# Tuning a helical minibinder against a flavin reductase

The surface in question is a patch of β-strands, loops and a little helix on a flavin reductase family protein from Actinomycetes. It mixes hydrophobic side chains, charged groups and exposed backbone, and a 74-residue minibinder covers it with two helices. All structures and outcomes here are computed predictions, with no experiment behind them.

Target sequence: MPTAGGVERAHTPEHLRAVLGHYPSGVTVVTATNNGVPTGFACQSFHALSLDPPLAVLLVGKGSTSWPNIKAADFFAVNVLSETQGELCRAFAKSGADKFAGVQWTSSRLGAPILQNISAWFECQVAAEHDGGDHLIVVARILDLGESDDIAPLIFHRGLFRTISATA

Starting binder: GPTGAEKRQLIADIKRLKRYLGQLFRIKAFVKELIASSGNKETKAMLKAGLKRIKRRIKDTRREIRENKRELAQ

Folding the sequences together gives this model.
């Protein structure tokens, strides 16, 4: 069958996601305060971009209901999740829920929530947005940053949360 | 005029907005520090744009507080 699922499967979103998932990533939660109310969403697609000027990139779905609220806040934080924060990540990935219920955080100097027990954080401002198909390519200028020594990151690989092996 | 439940919501909103206004003034001050210390002209330009938006947000937040206070007083 020339239209067999193999060919359509190679171009389906499900097959593409399955193959792309072989490339492991960290996981982040992007946070901000909008009109005095904390907001945030889970974001797997974070990468370093430039050291000078200090830039990162985020890839945000064009259908995101969370990103407009983050952008409206002027400043936001990217929180690199630790290996124990898989359930927190799942909570921030849901639409419409009170994502901050039971979540411990402190306010940054630019007003963004910095989550407890994370590996690292970056305080950012949007520098540019570019079209990327079904995503926006968000270039973020890093204005401040911090880390927690010896906190291992949460890993996402082939659709599963994983941890880093000590034997590397 | 507003009902008892509407009055309680207006009071809560005014408190939240006043707290937010205080935060906005602190953020404004810190952004001015970042502008003054920045050596990169692109970063400085983006911070200045952010400063303009913060000033607008302060103005809008003050207006919203006044509007809620007016509604509460009906």
């Amino acid at each position: 069958m020339p239209t067999a699922g193999g060919v359509e499967r190679a171009h389906t979103p499900e097959h593409l996601r399955a193959v792309l998932g072989h490339y492991p990533s960290g996981v982040t939660v992007v946070t901000a305060t909008n009109n005095g109310v904390p907001t945030g969403f889970a974001c797997q697609s974070f990468h370093a971009l430039s050291l000078d000027p200090p830039l990162a990139v985020l890839l945000v779905g064009k259908g995101s209901t969370s990103w407009p609220n983050i952008k409206a806040a002027d400043f936001f934080a990217v929180n690199v999740l630790s290996e124990t924060q898989g359930e927190l990540c799942r909570a921030f990935a849901k639409s419409g829920a009170d994502k901050f219920a039971g979540v411990q955080w402190t306010s940054s100097r630019l007003g963004a929530p910095i989550l407890q027990n994370i590996s690292a954080w970056f305080e950012c401002q949007v520098a540019a947005e570019h079209d990327g198909g079904d995503h926006l390519i968000v270039v973020a200028r890093i204005l401040d940053l911090g880390e927690s020594d010896d906190i291992a990151p949460l890993i996402f690989h082939r659709g599963l949360f994983r941890t880093i092996s000590a034997t590397a | 005029g507003p009902t008892g439940a509407e009055k309680r919501q207006l009071i809560a909103d005014i408190k939240r907005l006043k707290r937010y206004l205080g935060q906005l003034f602190r953020i404004k001050a810190f952004v001015k520090e970042l502008i003054a210390s920045s050596g990169n002209k692109e970063t400085k330009a983006m911070l200045k744009a952010g400063l303009k938006r913060i000033k607008r947000r302060i103005k809008d937040t003050r207006r919203e507080i006044r509007e809620n206070k007016r509604e509460l007083a009906q």

Each mutant is compared with the current lead, initially this starting binder. Residues belong to the binder unless marked as the target's.

## 1. Y20→W

Q: Y20, on helix 1, rests against target loop residues N35 and G36. What does tryptophan do here?

A: It scores far above the start and becomes the current lead. W20 keeps both contacts and adds target T33, while R16 settles against target G36 and V37. The larger ring probably covers this surface more fully.

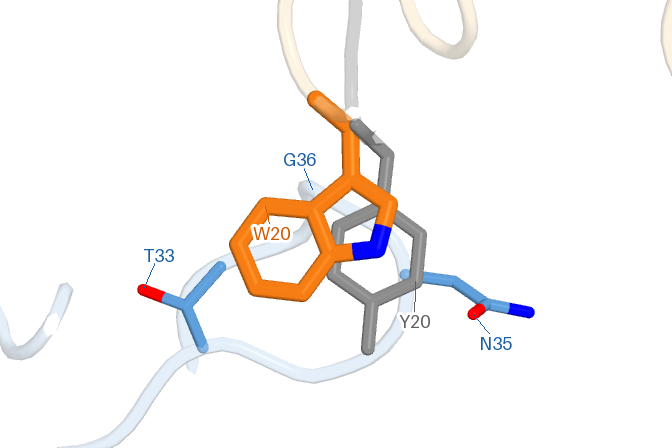
Y20→W beside target T33, N35 and G36, with the old side chain gray, the new one orange and target residues blue. The close-ups each come from a single predicted structure, whose polar contacts are dashed; the text follows the consensus of the predictions, so the two can differ.

## 2. I54→T

Q: I54, on helix 2, leans on target F75. How does the smaller, more polar threonine fare?

A: It outperforms the current lead in silico and is carried forward. T54 only grazes target F75, while I27 lies against that ring, as it did in the starting binder. These contacts don't readily explain the gain.

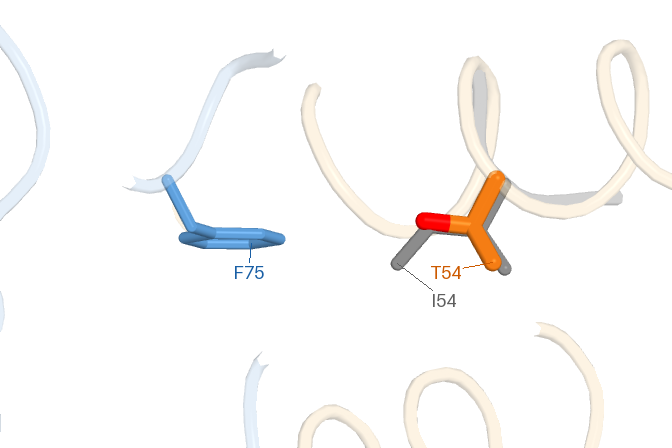
I54→T beside target F75.

## 3. L47→F

Q: L47, on helix 2, sits against target L143. What happens with phenylalanine?

A: The mutant scores far below the current lead. F47 still meets target L143, but I27 loses target F75 and G111, and E42 loses its salt bridge to target R141. The bulky ring may shift how both helices sit.

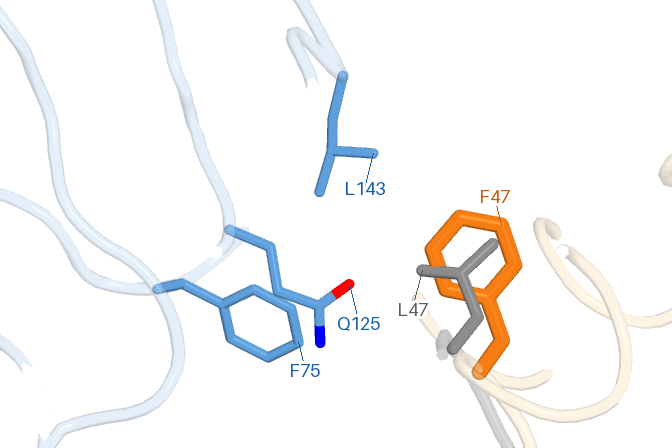
L47→F with target F75, Q125 and L143.

## 4. W20→F

Q: W20 covers target T33, N35 and G36. How does a single aromatic ring compare?

A: Phenylalanine underperforms by a wide margin in silico. It touches the same three residues, so the difference may lie in how much of their surface it buries.

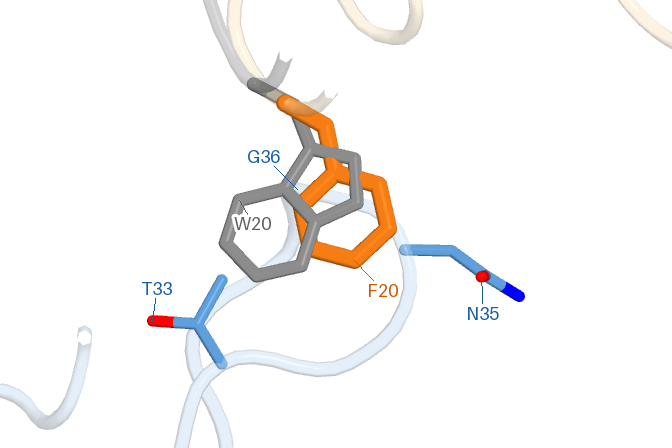
W20→F against target T33, N35 and G36.

## 5. L47→H

Q: What if histidine takes over L47's hydrophobic contact with target L143?

A: The result is far below the current lead. H47 merely brushes target Q125 and L143. R57 gains a hydrogen bond to the backbone of target A73, but I27 loses target F75 and G111, and L34 loses target L110. Like phenylalanine, a flat ring seems to fit poorly where branched leucine sat.

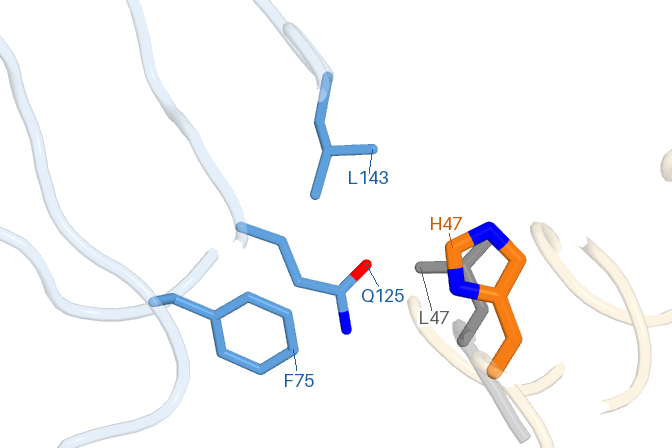
L47→H near target F75, Q125 and L143.

## 6. I27→R

Q: I27, on helix 1, touches target F75, L110 and G111. What comes of putting arginine there?

A: This mutant scores above the current lead and replaces it. R27 still lies against target F75 and L110, hydrogen-bonds to the latter's backbone, and forms a bond between its own backbone and that of target R109. F30 picks up target D144, while L34 loses target L110. Arginine's long stem likely preserves hydrophobic packing while the new bonds anchor the loop.

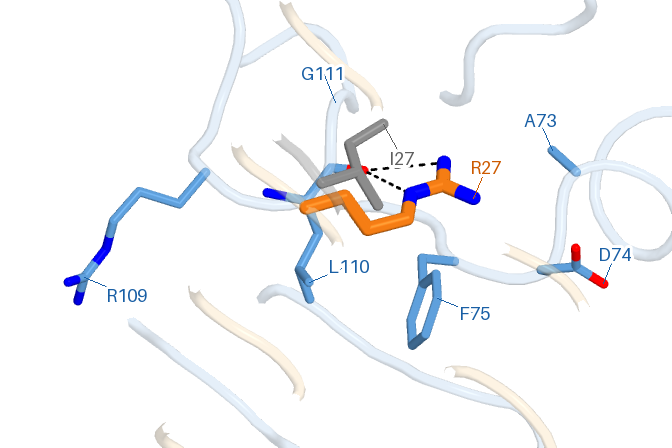
I27→R among target A73, D74, F75, R109, L110 and G111.

## 7. R57→K

Q: R57, on helix 2, forms a salt bridge with target D74 and a hydrogen bond to the backbone of target A72. How does lysine compare?

A: It scores about level, so R57 stays. K57 makes both interactions, and R27 gains a hydrogen bond to the backbone of target A73. Either long, positive side chain appears to serve.

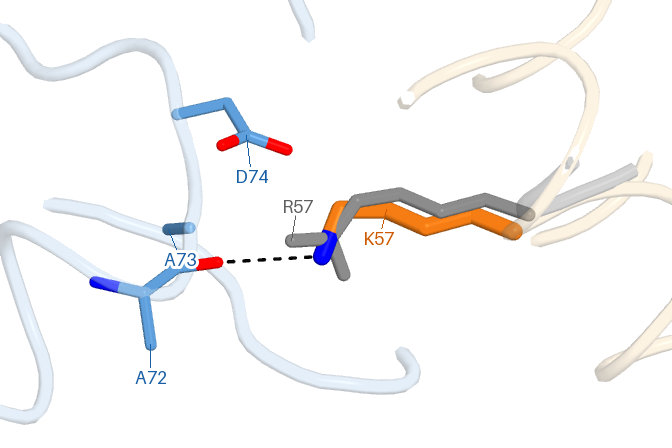
R57→K with target A72, A73 and D74.

## 8. R16→K

Q: R16, on helix 1, hydrogen-bonds to the backbone of target N35 and lies along target G36 and V37. What does the same swap do here?

A: Lysine underperforms in silico, keeping no lasting contact with the target. Arginine's flat guanidinium group, rich in hydrogen-bond donors, probably suits this loop in a way that charge alone cannot.

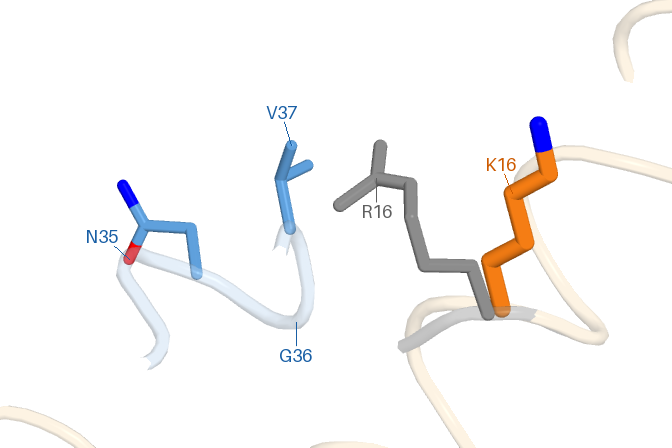
R16→K beside target N35, G36 and V37.

## 9. R27→T

Q: R27 touches target F75 and L110 and bonds to the target backbone at R109 and L110. What changes with threonine?

A: The design scores below the current lead. T27 retains the packing and the bond to target L110, and Q23 gains target G111, but the backbone bond to target R109 disappears. Isoleucine also lacked that bond, suggesting that arginine helps align the two backbones.

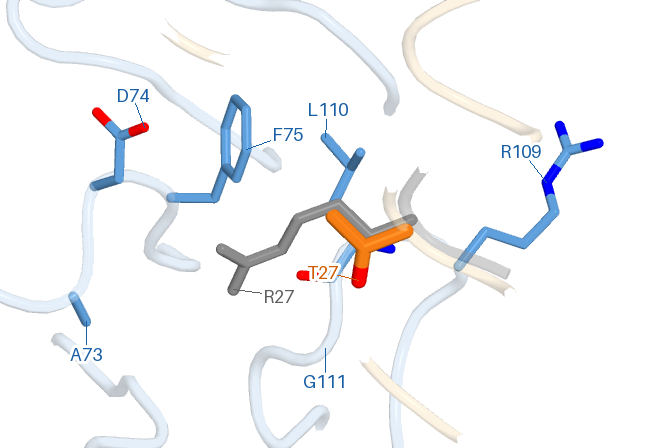
R27→T among target A73, D74, F75, R109, L110 and G111.

## 10. W20→F

Q: With R27 now present, how does phenylalanine do in place of W20, against target T33, N35 and G36?

A: Again it underperforms in silico. F20 keeps those neighbours, and R27 even gains a salt bridge to target D74. Tryptophan has outscored both tyrosine and phenylalanine, which points to ring size.

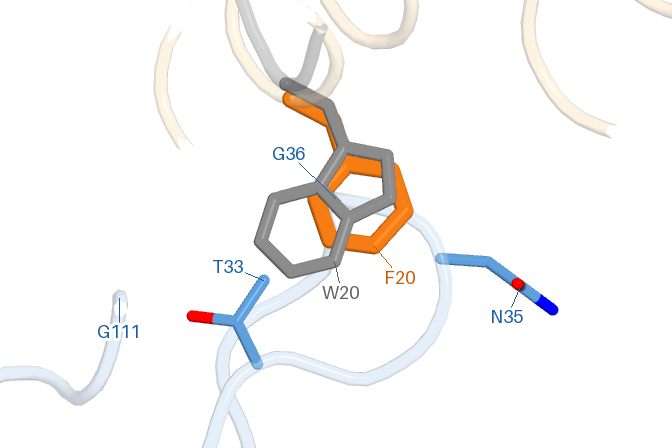
W20→F with target T33, N35, G36 and G111.

## 11. G50→L

Q: G50, on helix 2, hardly reaches target F75 and Q125. What does adding a leucine side chain do?

A: It drops the design below the current lead. L50 presses against both residues, but V31 loses target F75, and T43 loses its hydrogen bond and packing with target R141. The extra bulk may prop the binder away from the surface.

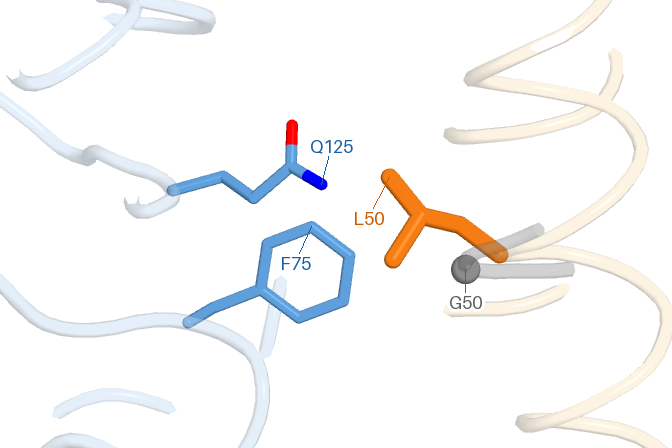
G50→L beside target F75 and Q125.

## 12. Q23→T

Q: Q23, on helix 1, rests on target strand residue S107. Does a shorter polar side chain matter?

A: The prediction is essentially unchanged, and Q23 stays. T23 only skims target S107 and G111, so the original contact probably contributes little.

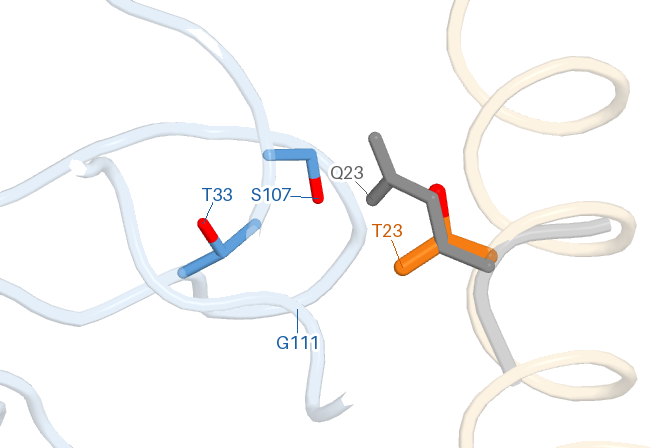
Q23→T near target T33, S107 and G111.

## 13. R19→M

Q: R19, on helix 1, just brushes target G36. What follows from swapping in uncharged methionine?

A: The two designs roughly tie, and the current lead stands. M19 has no persistent target contact, as might be expected at the fringe of the interface.

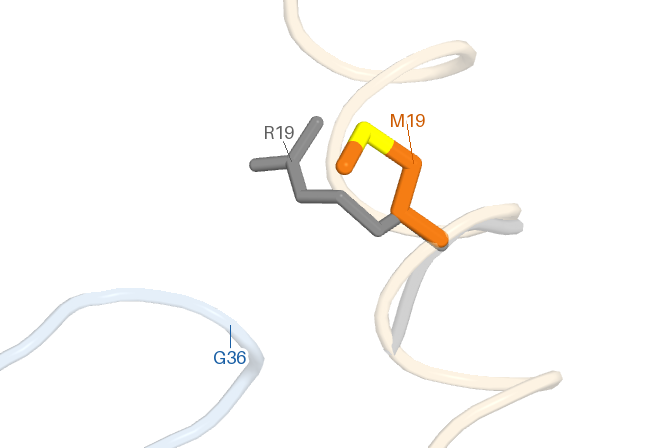
R19→M near target G36.

## 14. F30→Y

Q: F30, on helix 1, lies against target R109, L110 and D144. What does adding a hydroxyl do?

A: Tyrosine scores on a par with phenylalanine and is not kept. Y30 stays against target R109 and L110 and hydrogen-bonds to target R109 and D144. Those bonds may only repay the cost of taking the hydroxyl out of water.

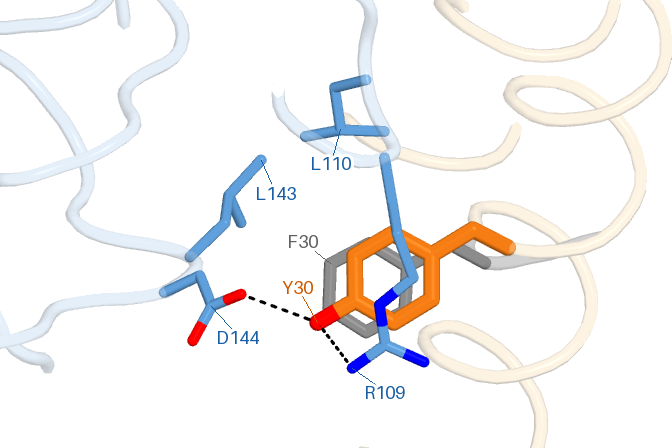
F30→Y with target R109, L110, L143 and D144.

## 15. N40→S

Q: N40, in the loop between the helices, makes glancing contact with target P53. How does serine fare?

A: It makes no real difference in silico, so N40 remains. S40 holds no stable contact, and this position seems to add little to predicted binding.

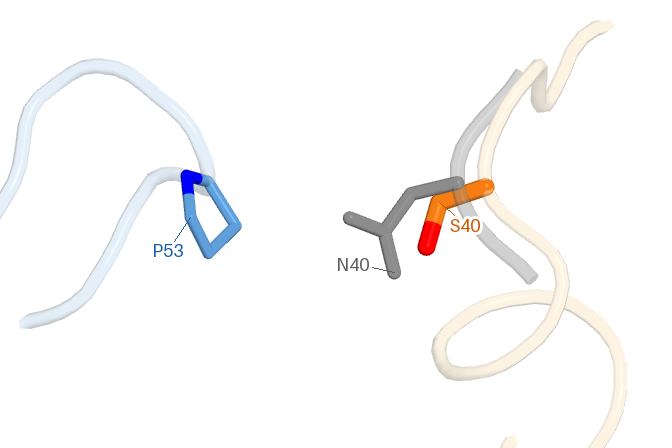
N40→S near target P53.

## 16. F30→I

Q: What if isoleucine replaces the F30 ring that meets target R109, L110 and D144?

A: This mutant scores below the current lead. I30 keeps the first two contacts but misses target D144, and R27 loses its backbone bond to target R109. Since tyrosine is tolerated, an aromatic ring's reach probably matters.

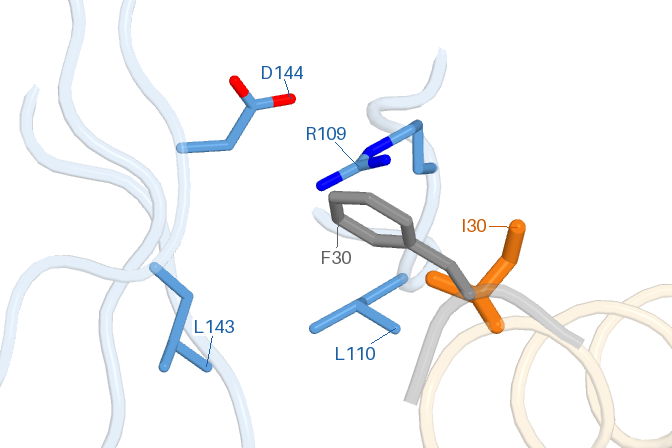
F30→I with target R109, L110, L143 and D144.

## 17. Q23→L

Q: How does hydrophobic leucine compare with Q23 against target S107?

A: It comes out about even and is not carried forward. L23 touches the same serine, so polarity appears unimportant here.

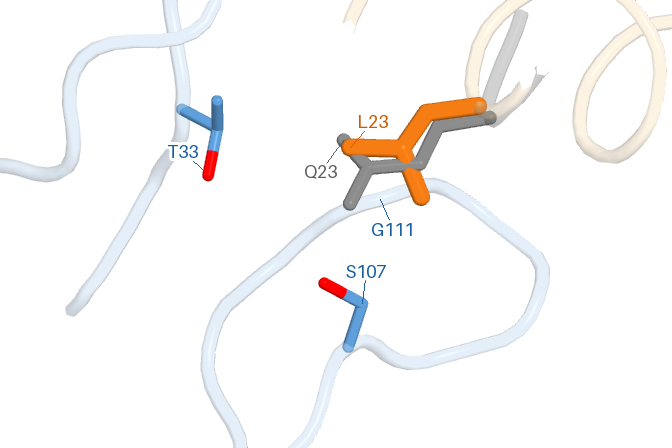
Q23→L near target T33, S107 and G111.

## What this target wants

The best design carries Y20→W + I27→R + I54→T. It scores far above the start, with a confidently predicted interface.

Final binder: GPTGAEKRQLIADIKRLKRWLGQLFRRKAFVKELIASSGNKETKAMLKAGLKRTKRRIKDTRREIRENKRELAQ

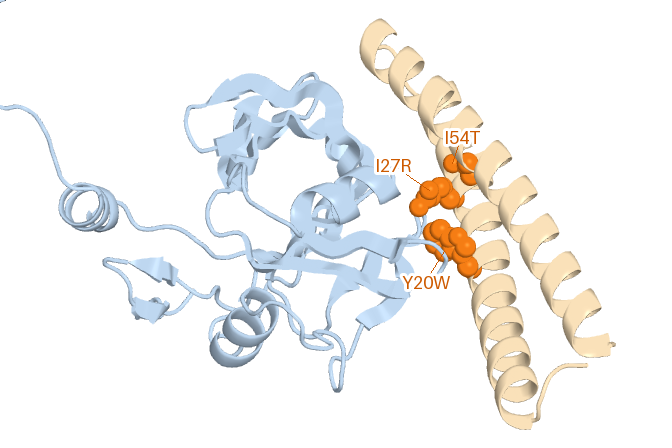
The final complex, with the target pale blue, the binder pale orange and side chains that differ from the start as orange spheres.

On helix 1, the predictions favor arginine at 16 and tryptophan at 20 to cover the target loop around N35 and G36. They also favor arginine at 27 and an aromatic ring at 30 against target R109 and L110, with R27 and V31 sharing target F75.

On helix 2, they favor leucine at 47 against target L143, glycine over leucine at 50, threonine over isoleucine at 54, and either arginine or lysine at 57 beside target D74. R53 also pairs with that aspartate, and T43 and M46 meet target R141, though none of these three is varied here.

Positions 19, 23 and 40 tolerate the substitutions tried. The predictions disfavor rings at 47, bulk at 50, lysine at 16, smaller aromatics at 20, and short, branched side chains at 27 or 30.